The target was fructose-2,6-bisphosphatase from Pseudomonadota.

Target sequence: MPAFTIWRHPKPRGAQGRCIGGRTDLPVDARKAKRLAHRIRAHARRHRLPREVVTSPLQRAAAVGRWLKRWGFHWHTDTALAEMDFGAWDGRAWADIPPAAFERWMADFNGFGFDGGESLQALMARAAAWQPPCALAVGHGGWITARRWCLERKGQAPSPDAWPAAPAYGRPTSSAPSAA

Starting minibinder: KSQKDMNLIEAFKLFAFYHRQWQALKKDGSKKAKKEAKKTLKKLNAFGDNFLSKAFDDDPDWDNDF

Here is the predicted structure of the unmutated complex.
């Protein structure tokens, strides 16, 4: 599998105080999307990578790909890169989700099925199965974390006390094997 | 370690704590309770955002650009 780098999309508008997953298609500031696209283009130039990028179809990621396309990249979307589908929680204010629902999730972290959405197990499966079609991708914090868990902790069931923090907005995560 | 290094269990405990306090303040409904409910809601949302989406700056210049 060839090396790739995936960036977490910029902070979307209207995300504060809400559960934002695969069903919530919030926009991002065009200037922030452009700035991230500039960094991805600079990365591609520095590493002599082809001008190809794959993004999640959600606006907050796709906006970055759209800027890159304007600058000559071949851009396409892949639904397999979408953020976790939180079902009935998706888009809701945190105050509207009772603590008992979170308790149920913490008690069955891997298998808890969000009403109408997917479990962490399902997200991990689609993230682990994804094959990079090119070296550059734009995606989401939950997806990136899930894929890293699968690759780095192979066969180990996730737990909430060991689950790592997602990368910050606009930050890259590389899977390239090091020569060292 | 800062609040930014919190694991999901720690984040959930703070979320649940502020959620319960917010509900009690909403039930109270006094002018003082309404003021405090707004502050509590801010804390609840900050920990909710941290719980599912890392909202805190690991790199302030990076985050301010995005």
């Amino acid at each position: 599998m060839p090396a790739f780098t995936i960036w977490r999309h910029p902070k979307p508008r209207g995300a504060q105080g809400r559960c934002i997953g695969g069903r919530t298609d919030l926009p991002v500031d065009a200037r922030k999307a452009k700035r991230l696209a500039h960094r991805i283009r600079a990365h591609a130039r520095r590493h002599r990578l082809p001008r190809e990028v794959v993004t999640s179809p959600l606006q907050r990621a796709a906006a970055v790909g759209r800027w890159l396309k304007r600058w000559g990249f071949h851009w396409h979307t892949d639904t397999a890169l979408a953020e976790m589908d939180f079902g009935a929680w998706d888009g809701r204010a945190w105050a509207d989700i009772p603590p008992a629902a979170f308790e149920r999730w913490m008690a069955d972290f891997n298998g808890f099925g969000f009403d109408g959405g997917e479990s962490l197990q399902a997200l991990m499966a689609r993230a682990a199965a994804w094959q990079p079609p090119c070296a550059l991708a734009v995606g989401h914090g939950g997806w990136i974390t899930a894929r890293r868990w699968c690759l780095e902790r192979k066969g180990q069931a996730p737990s909430p006390d060991a689950w790592p923090a997602a990368p910050a907005y606009g930050r890259p995560t590389s899977s390239a094997p090091s020569a060292a | 370690k800062s609040q930014k290094d919190m694991n999901l269990i720690e984040a959930f405990k703070l979320f649940a704590f502020y959620h319960r306090q917010w509900q009690a303040l909403k039930k109270d409904g006094s002018k003082k309770a309404k003021k405090e409910a707004k502050k509590t809601l801010k804390k609840l949302n900050a920990f909710g955002d941290n719980f599912l989406s890392k909202a805190f700056d690991d790199d302030p210049d990076w985050d301010n650009d995005f």

Nothing was measured in the laboratory: every structure and every effect on binding was a computed prediction.

The first mutant combined His19Met and Trp62Phe in the binder. His19, in helix 1, had hydrogen-bonded to the target backbone at Ala95 and Ile97, while Trp62, in a loop, had lain against target Arg39 and Gly170 to Pro172 and bonded to the Tyr169 backbone. In the prediction, the change seemed to hurt badly. No reliable binding pose emerged. Neither replacement could reproduce the old hydrogen bonds, a plausible cause, though the blame could not be divided.

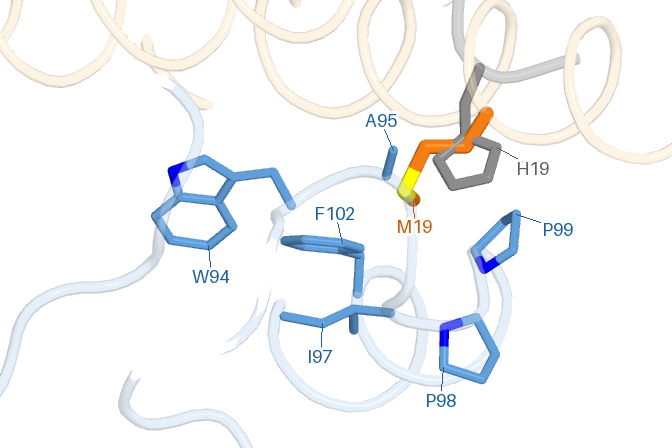
His19Met near target Ala95, Ile97 and Pro99, with the old side chain gray, the new one orange and target residues blue. These views use one predicted model apiece and draw its polar contacts as dashes; a bond that most other predictions lack is treated as absent in the text.

Asn45Met altered a helix 2 residue that had touched target Gly17. This binder was predicted to be far weaker than the starting design and could not be placed with confidence. A longer, nonpolar side chain may have fitted poorly so near the target backbone.

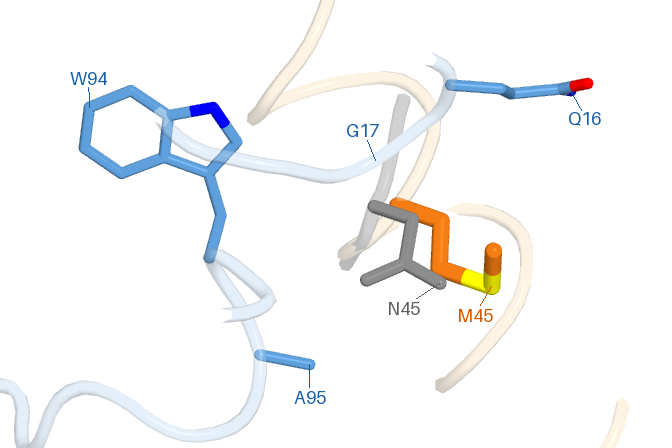
Asn45Met beside target Gln16, Gly17, Trp94 and Ala95.

Phe15Tyr added a hydroxyl to a helix 1 ring that had rested on target Trp94 and Phe102. Predicted affinity went down. The tyrosine hydrogen-bonded to the target backbone at Trp94 and Ile97, but binder His19 lost its own bond to Ile97, and binder Leu44 and Leu52 lost some packing. The new bonds apparently did not repay the disturbance around them.

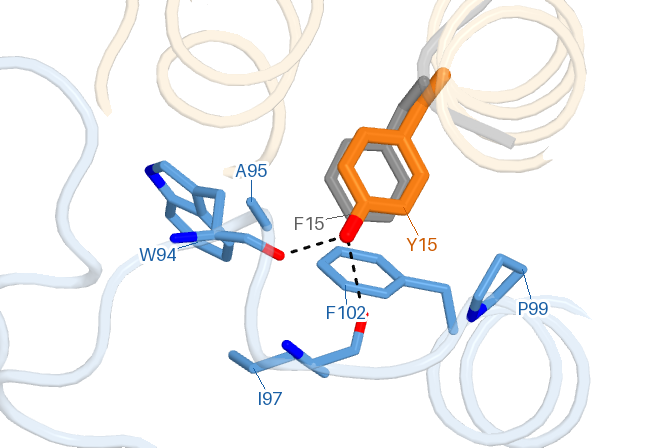
Phe15Tyr among target Trp94, Ile97 and Phe102.

Phe12Leu replaced a helix 1 ring that had met target Phe102, Glu103 and Met106. The computed effect on affinity was detrimental. Leucine still reached Phe102 and Met106 but not Glu103, and binder Asp65 lost its salt bridge to target Arg35. The smaller side chain probably covered this patch less well.

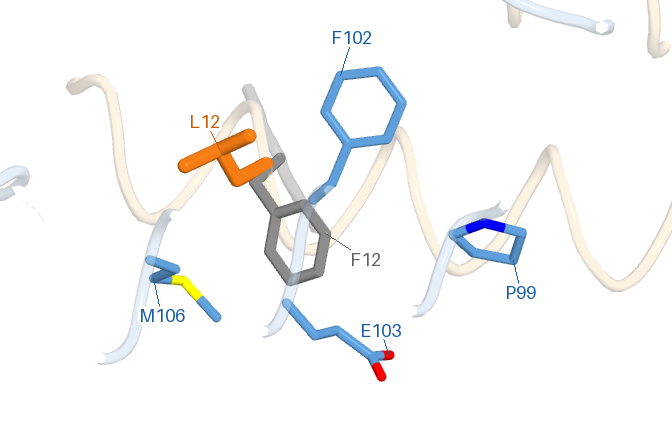
Phe12Leu facing target Phe102, Glu103 and Met106.

The next mutant paired Asn45Leu, beside target Gly17, with Trp62Gln, which removed the indole lying against target Arg39 and Gly170 to Pro172. With these substitutions, the modelled binder appeared to bind much less tightly. Its position was too uncertain for contacts to explain the loss.

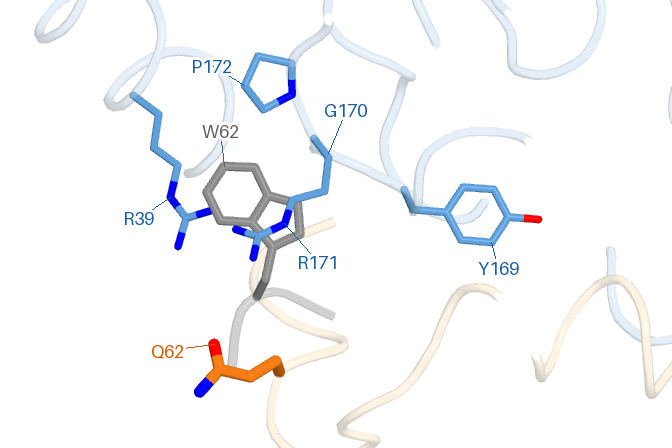
Trp62Gln near target Arg39 and Tyr169 to Pro172.

Phe15Gln put a polar amide where the binder's ring had met target Trp94 and Phe102. For this mutant, predicted affinity declined sharply, and no dependable complex was obtained. Together with the tyrosine result, this suggested that the target's aromatic patch preferred a wholly nonpolar ring.

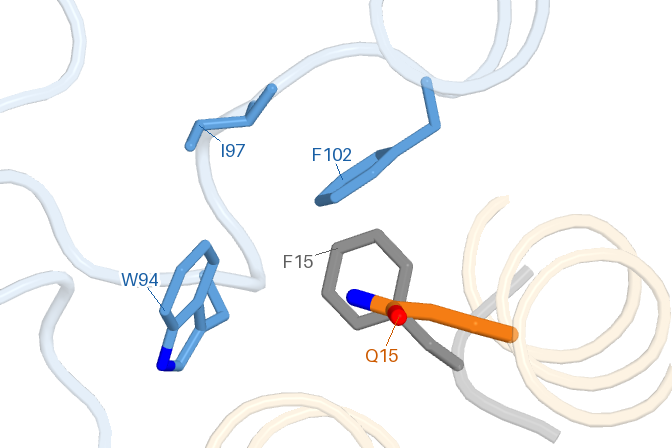
Phe15Gln beside target Trp94, Ile97 and Phe102.

Asp49His changed a helix 2 carboxylate that had hydrogen-bonded to target Trp94 and the Gly17 backbone. The change seemed to hurt predicted binding. Histidine leaned on target Gln16 without making either bond, and binder Leu44, Phe51 and Leu52 lost some packing. Aspartate, a compact hydrogen-bond acceptor, may have helped seat the helix.

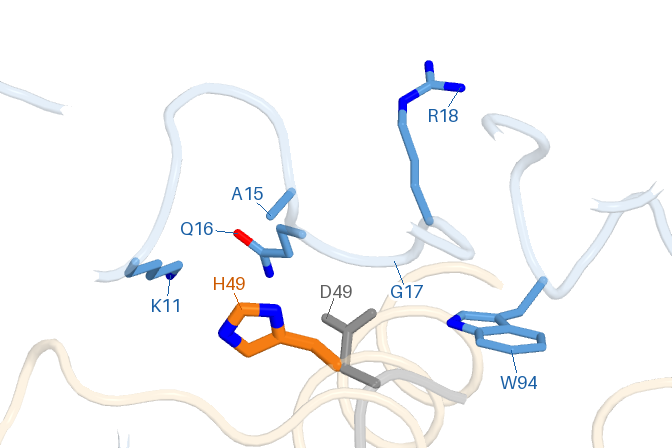
Asp49His near target Gln16, Gly17 and Trp94.

Gln21Lys, in helix 1, and Asp58Gly, in the loop after helix 2, replaced binder residues with no lasting target contact. This binder was predicted to be stronger than the starting design and became the best design so far. Lys21 remained uninvolved and Gly58 only grazed target Arg8 and Tyr169. Elsewhere, binder Arg20 gained a salt bridge to target Glu103, binder His19 bonded to the backbone of target Trp94, and the backbone of binder Phe56 bonded to target Arg8. Glycine's flexibility may have let the loop settle, although neither substitution was tested alone.

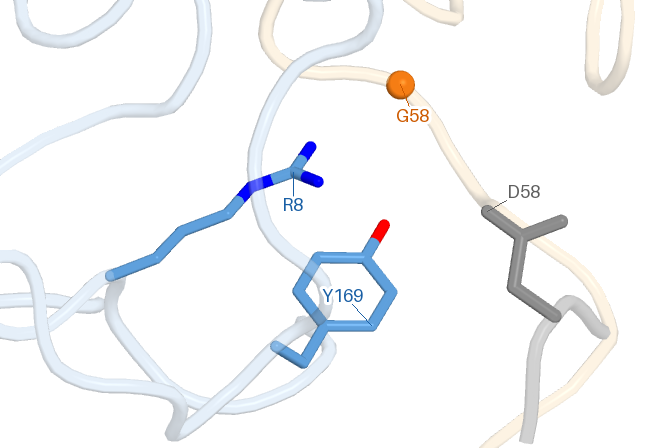
Asp58Gly near target Arg8 and Tyr169, with the old binder laid onto the new pose.

On that new background, Asn45Phe introduced a ring where asparagine had touched target Gly17. Predicted affinity dropped steeply, with no trustworthy pose. As with methionine, a bulky hydrophobic group seemed unsuited to this spot.

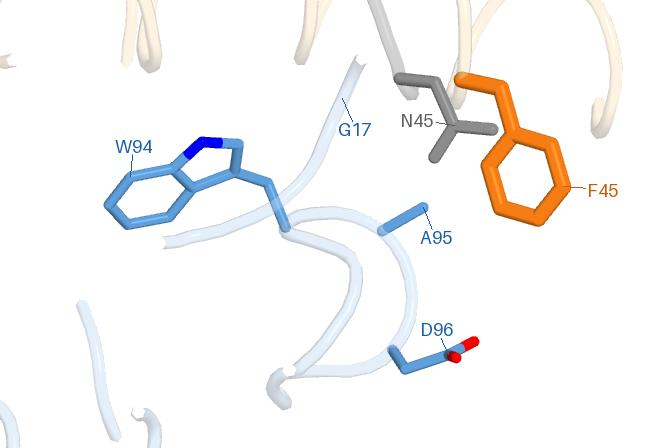
Asn45Phe beside target Gly17, Trp94 and Ala95.

Leu8Gln and Leu52Lys came together. Leu8, in helix 1, had nestled against target Phe109, Pro160 and Trp163. Leu52, in helix 2, had no persistent contact in the best design so far, though it had originally touched target Cys19, Phe86, Trp94 and Trp105. The expected effect on affinity was strongly detrimental, and the complex could not be modelled reliably. Burying an amide or a charge against these nonpolar surfaces was probably costly.

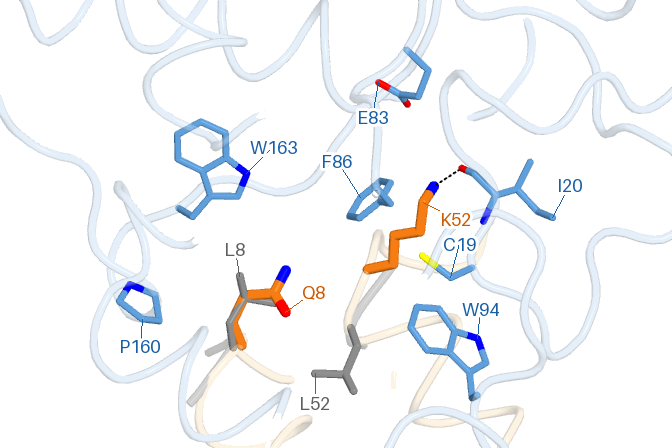
Leu52Lys and Leu8Gln with target Phe86, Trp94, Pro160 and Trp163.

His19Met was next paired with Leu44Ile. His19 had by now bonded to the target backbone at Trp94, Ala95 and Ile97, and Leu44, in helix 2, had rested on Trp94 and Ala95. With both substitutions, the binder was predicted to bind far less tightly. No convincing pose remained. Methionine's inability to donate a side-chain hydrogen bond could have mattered, as could isoleucine's branching within a helix.

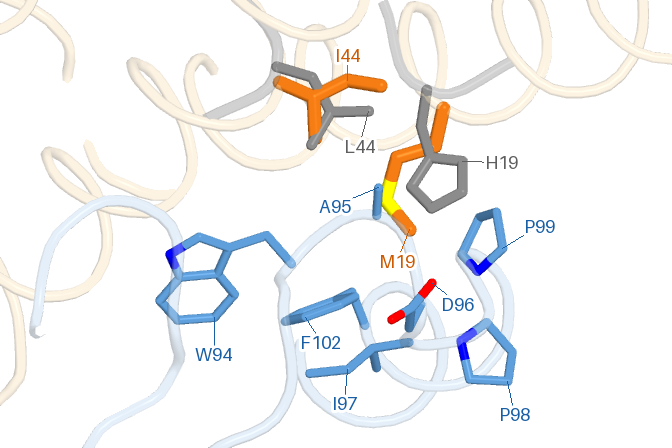
His19Met and Leu44Ile around target Trp94, Ala95 and Ile97.

His19Phe changed the same hydrogen-bonding residue, while Phe56Met changed a loop residue lodged against target Met84, Phe86, Trp105 and Gly142. For this mutant, computed affinity declined greatly. Phe19 touched target Ala95, Pro98 and Pro99 without hydrogen bonds, and Met56 kept only target Phe86 and Gly142. Lost polar bonds and thinner packing were both plausible causes.

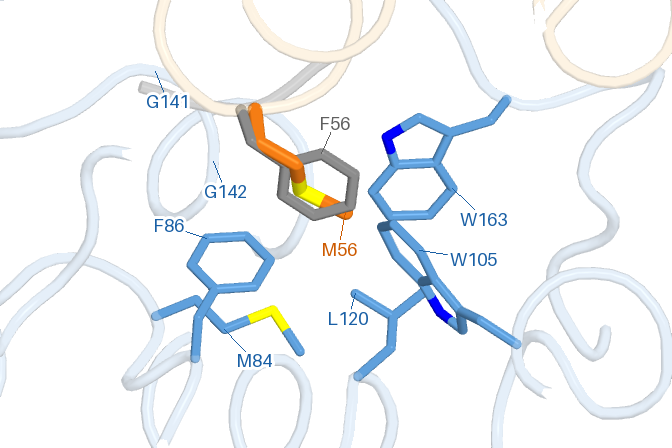
Phe56Met among target Met84, Phe86, Trp105 and Gly142.

Asn45Asp added a charge beside target Gly17, and Asp57Asn neutralized a loop residue that had formed a salt bridge with target Arg8. The change seemed to hurt modelled binding severely. Asp45 only brushed target Ala95, Asn57 turned to target Ile20, and binder His19 lost its bond to target Trp94. The missing salt bridge may have contributed, but its effect was not isolated.

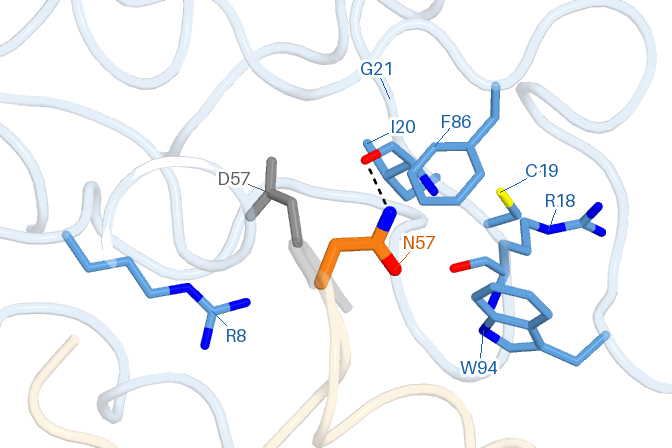
Asp57Asn near target Arg8 and Ile20.

Pro60Val and Phe66His altered the binder's tail. Pro60 had touched target Tyr169, and Phe66 had lain across a target patch including Pro10, Arg35, Leu36 and Arg39. This binder was predicted to be comparable to the best design so far, and the substitutions were not kept. Neither new residue held a steady contact, suggesting that the old ones had contributed little.

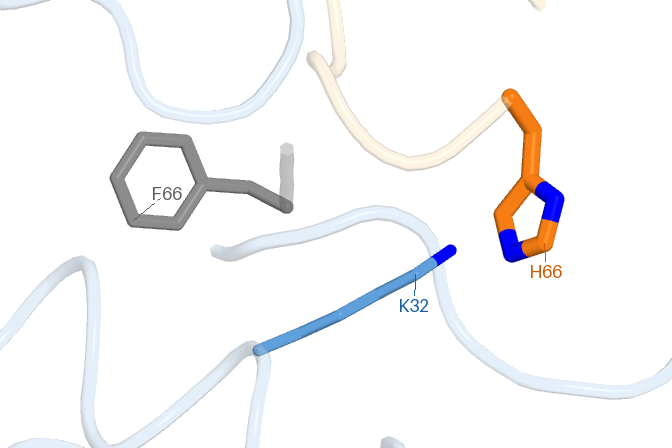
Phe66His with target Lys32, the old binder superimposed on the new pose.

Asp59Thr replaced a loop residue that had formed a salt bridge with target Lys11. Predicted affinity went up, and the substitution was carried forward. Thr59 just skimmed target Tyr169. Farther away, binder Ile9 reached target Met106 and binder Phe12 and Ala16 reached target Pro99, while binder Phe15 lost touch with target Phe102. The local contacts did not explain the gain; the binder may have shifted its seating.

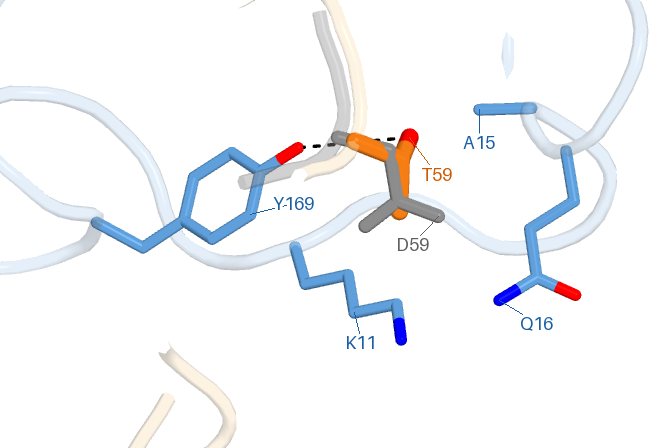
Asp59Thr near target Lys11 and Tyr169.

Ala16Met lengthened a helix 1 residue that had touched target Pro99, and Phe47Ala trimmed a helix 2 residue with no stable target contact. The predicted effect on affinity was beneficial, and both were retained. Met16 spread across target Pro99, Phe102 and Glu103, while Ala47 stayed off the interface. Binder Phe15 and His19 also gained contact with target Phe102, although binder Asn7, Ile9 and Phe12 lost some packing. Fuller coverage by methionine was a reasonable explanation, but Phe47Ala could have contributed too.

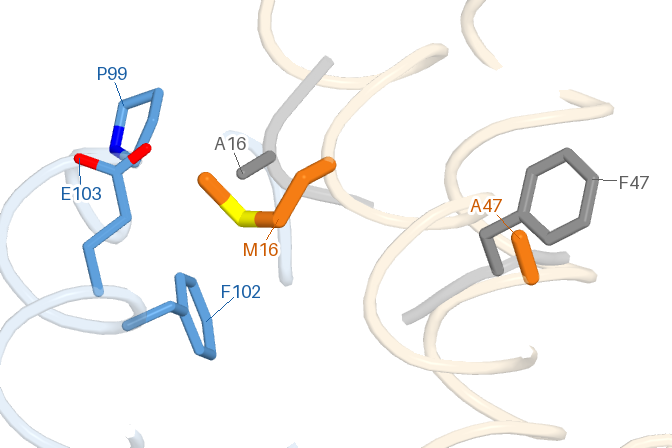
Ala16Met and Phe47Ala with target Pro99, Phe102 and Glu103.

That mutant was the best overall. It carried Ala16Met, Gln21Lys, Phe47Ala, Asp58Gly and Asp59Thr, had a confidently modelled interface, and was predicted to bind far better than the start.

Final sequence: KSQKDMNLIEAFKLFMFYHRKWQALKKDGSKKAKKEAKKTLKKLNAAGDNFLSKAFDGTPDWDNDF

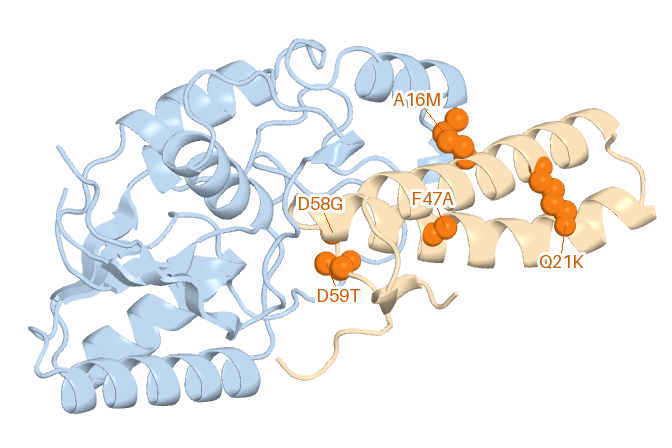
The whole final complex, with the target pale blue, the binder pale orange and side chains that differ from the start as orange spheres.

Overall, the predictions favored nonpolar side chains over the target's hydrophobic surfaces, especially around Trp94, Pro99, Phe102 and Met106. Single substitutions supported phenylalanine at binder positions 12 and 15. Paired ones pointed, less firmly, to leucine at 8 and 52, methionine at 16 and phenylalanine at 56. The favored polar anchors were binder Asp49, bonding to target Gly17 and Trp94, and binder Asn45 nearby. Binder His19, against the target backbone, and binder Asp57, against target Arg8, probably belonged with them.

The predictions also favored designs with small, uncharged residues at binder positions 58 and 59, and tolerated a joint change at 60 and 66. They disfavored bulky hydrophobic groups at 45, polar groups at 15, leucine at 12 and histidine at 49, as well as every mutant that gave up the hydrogen-bonding histidine at 19.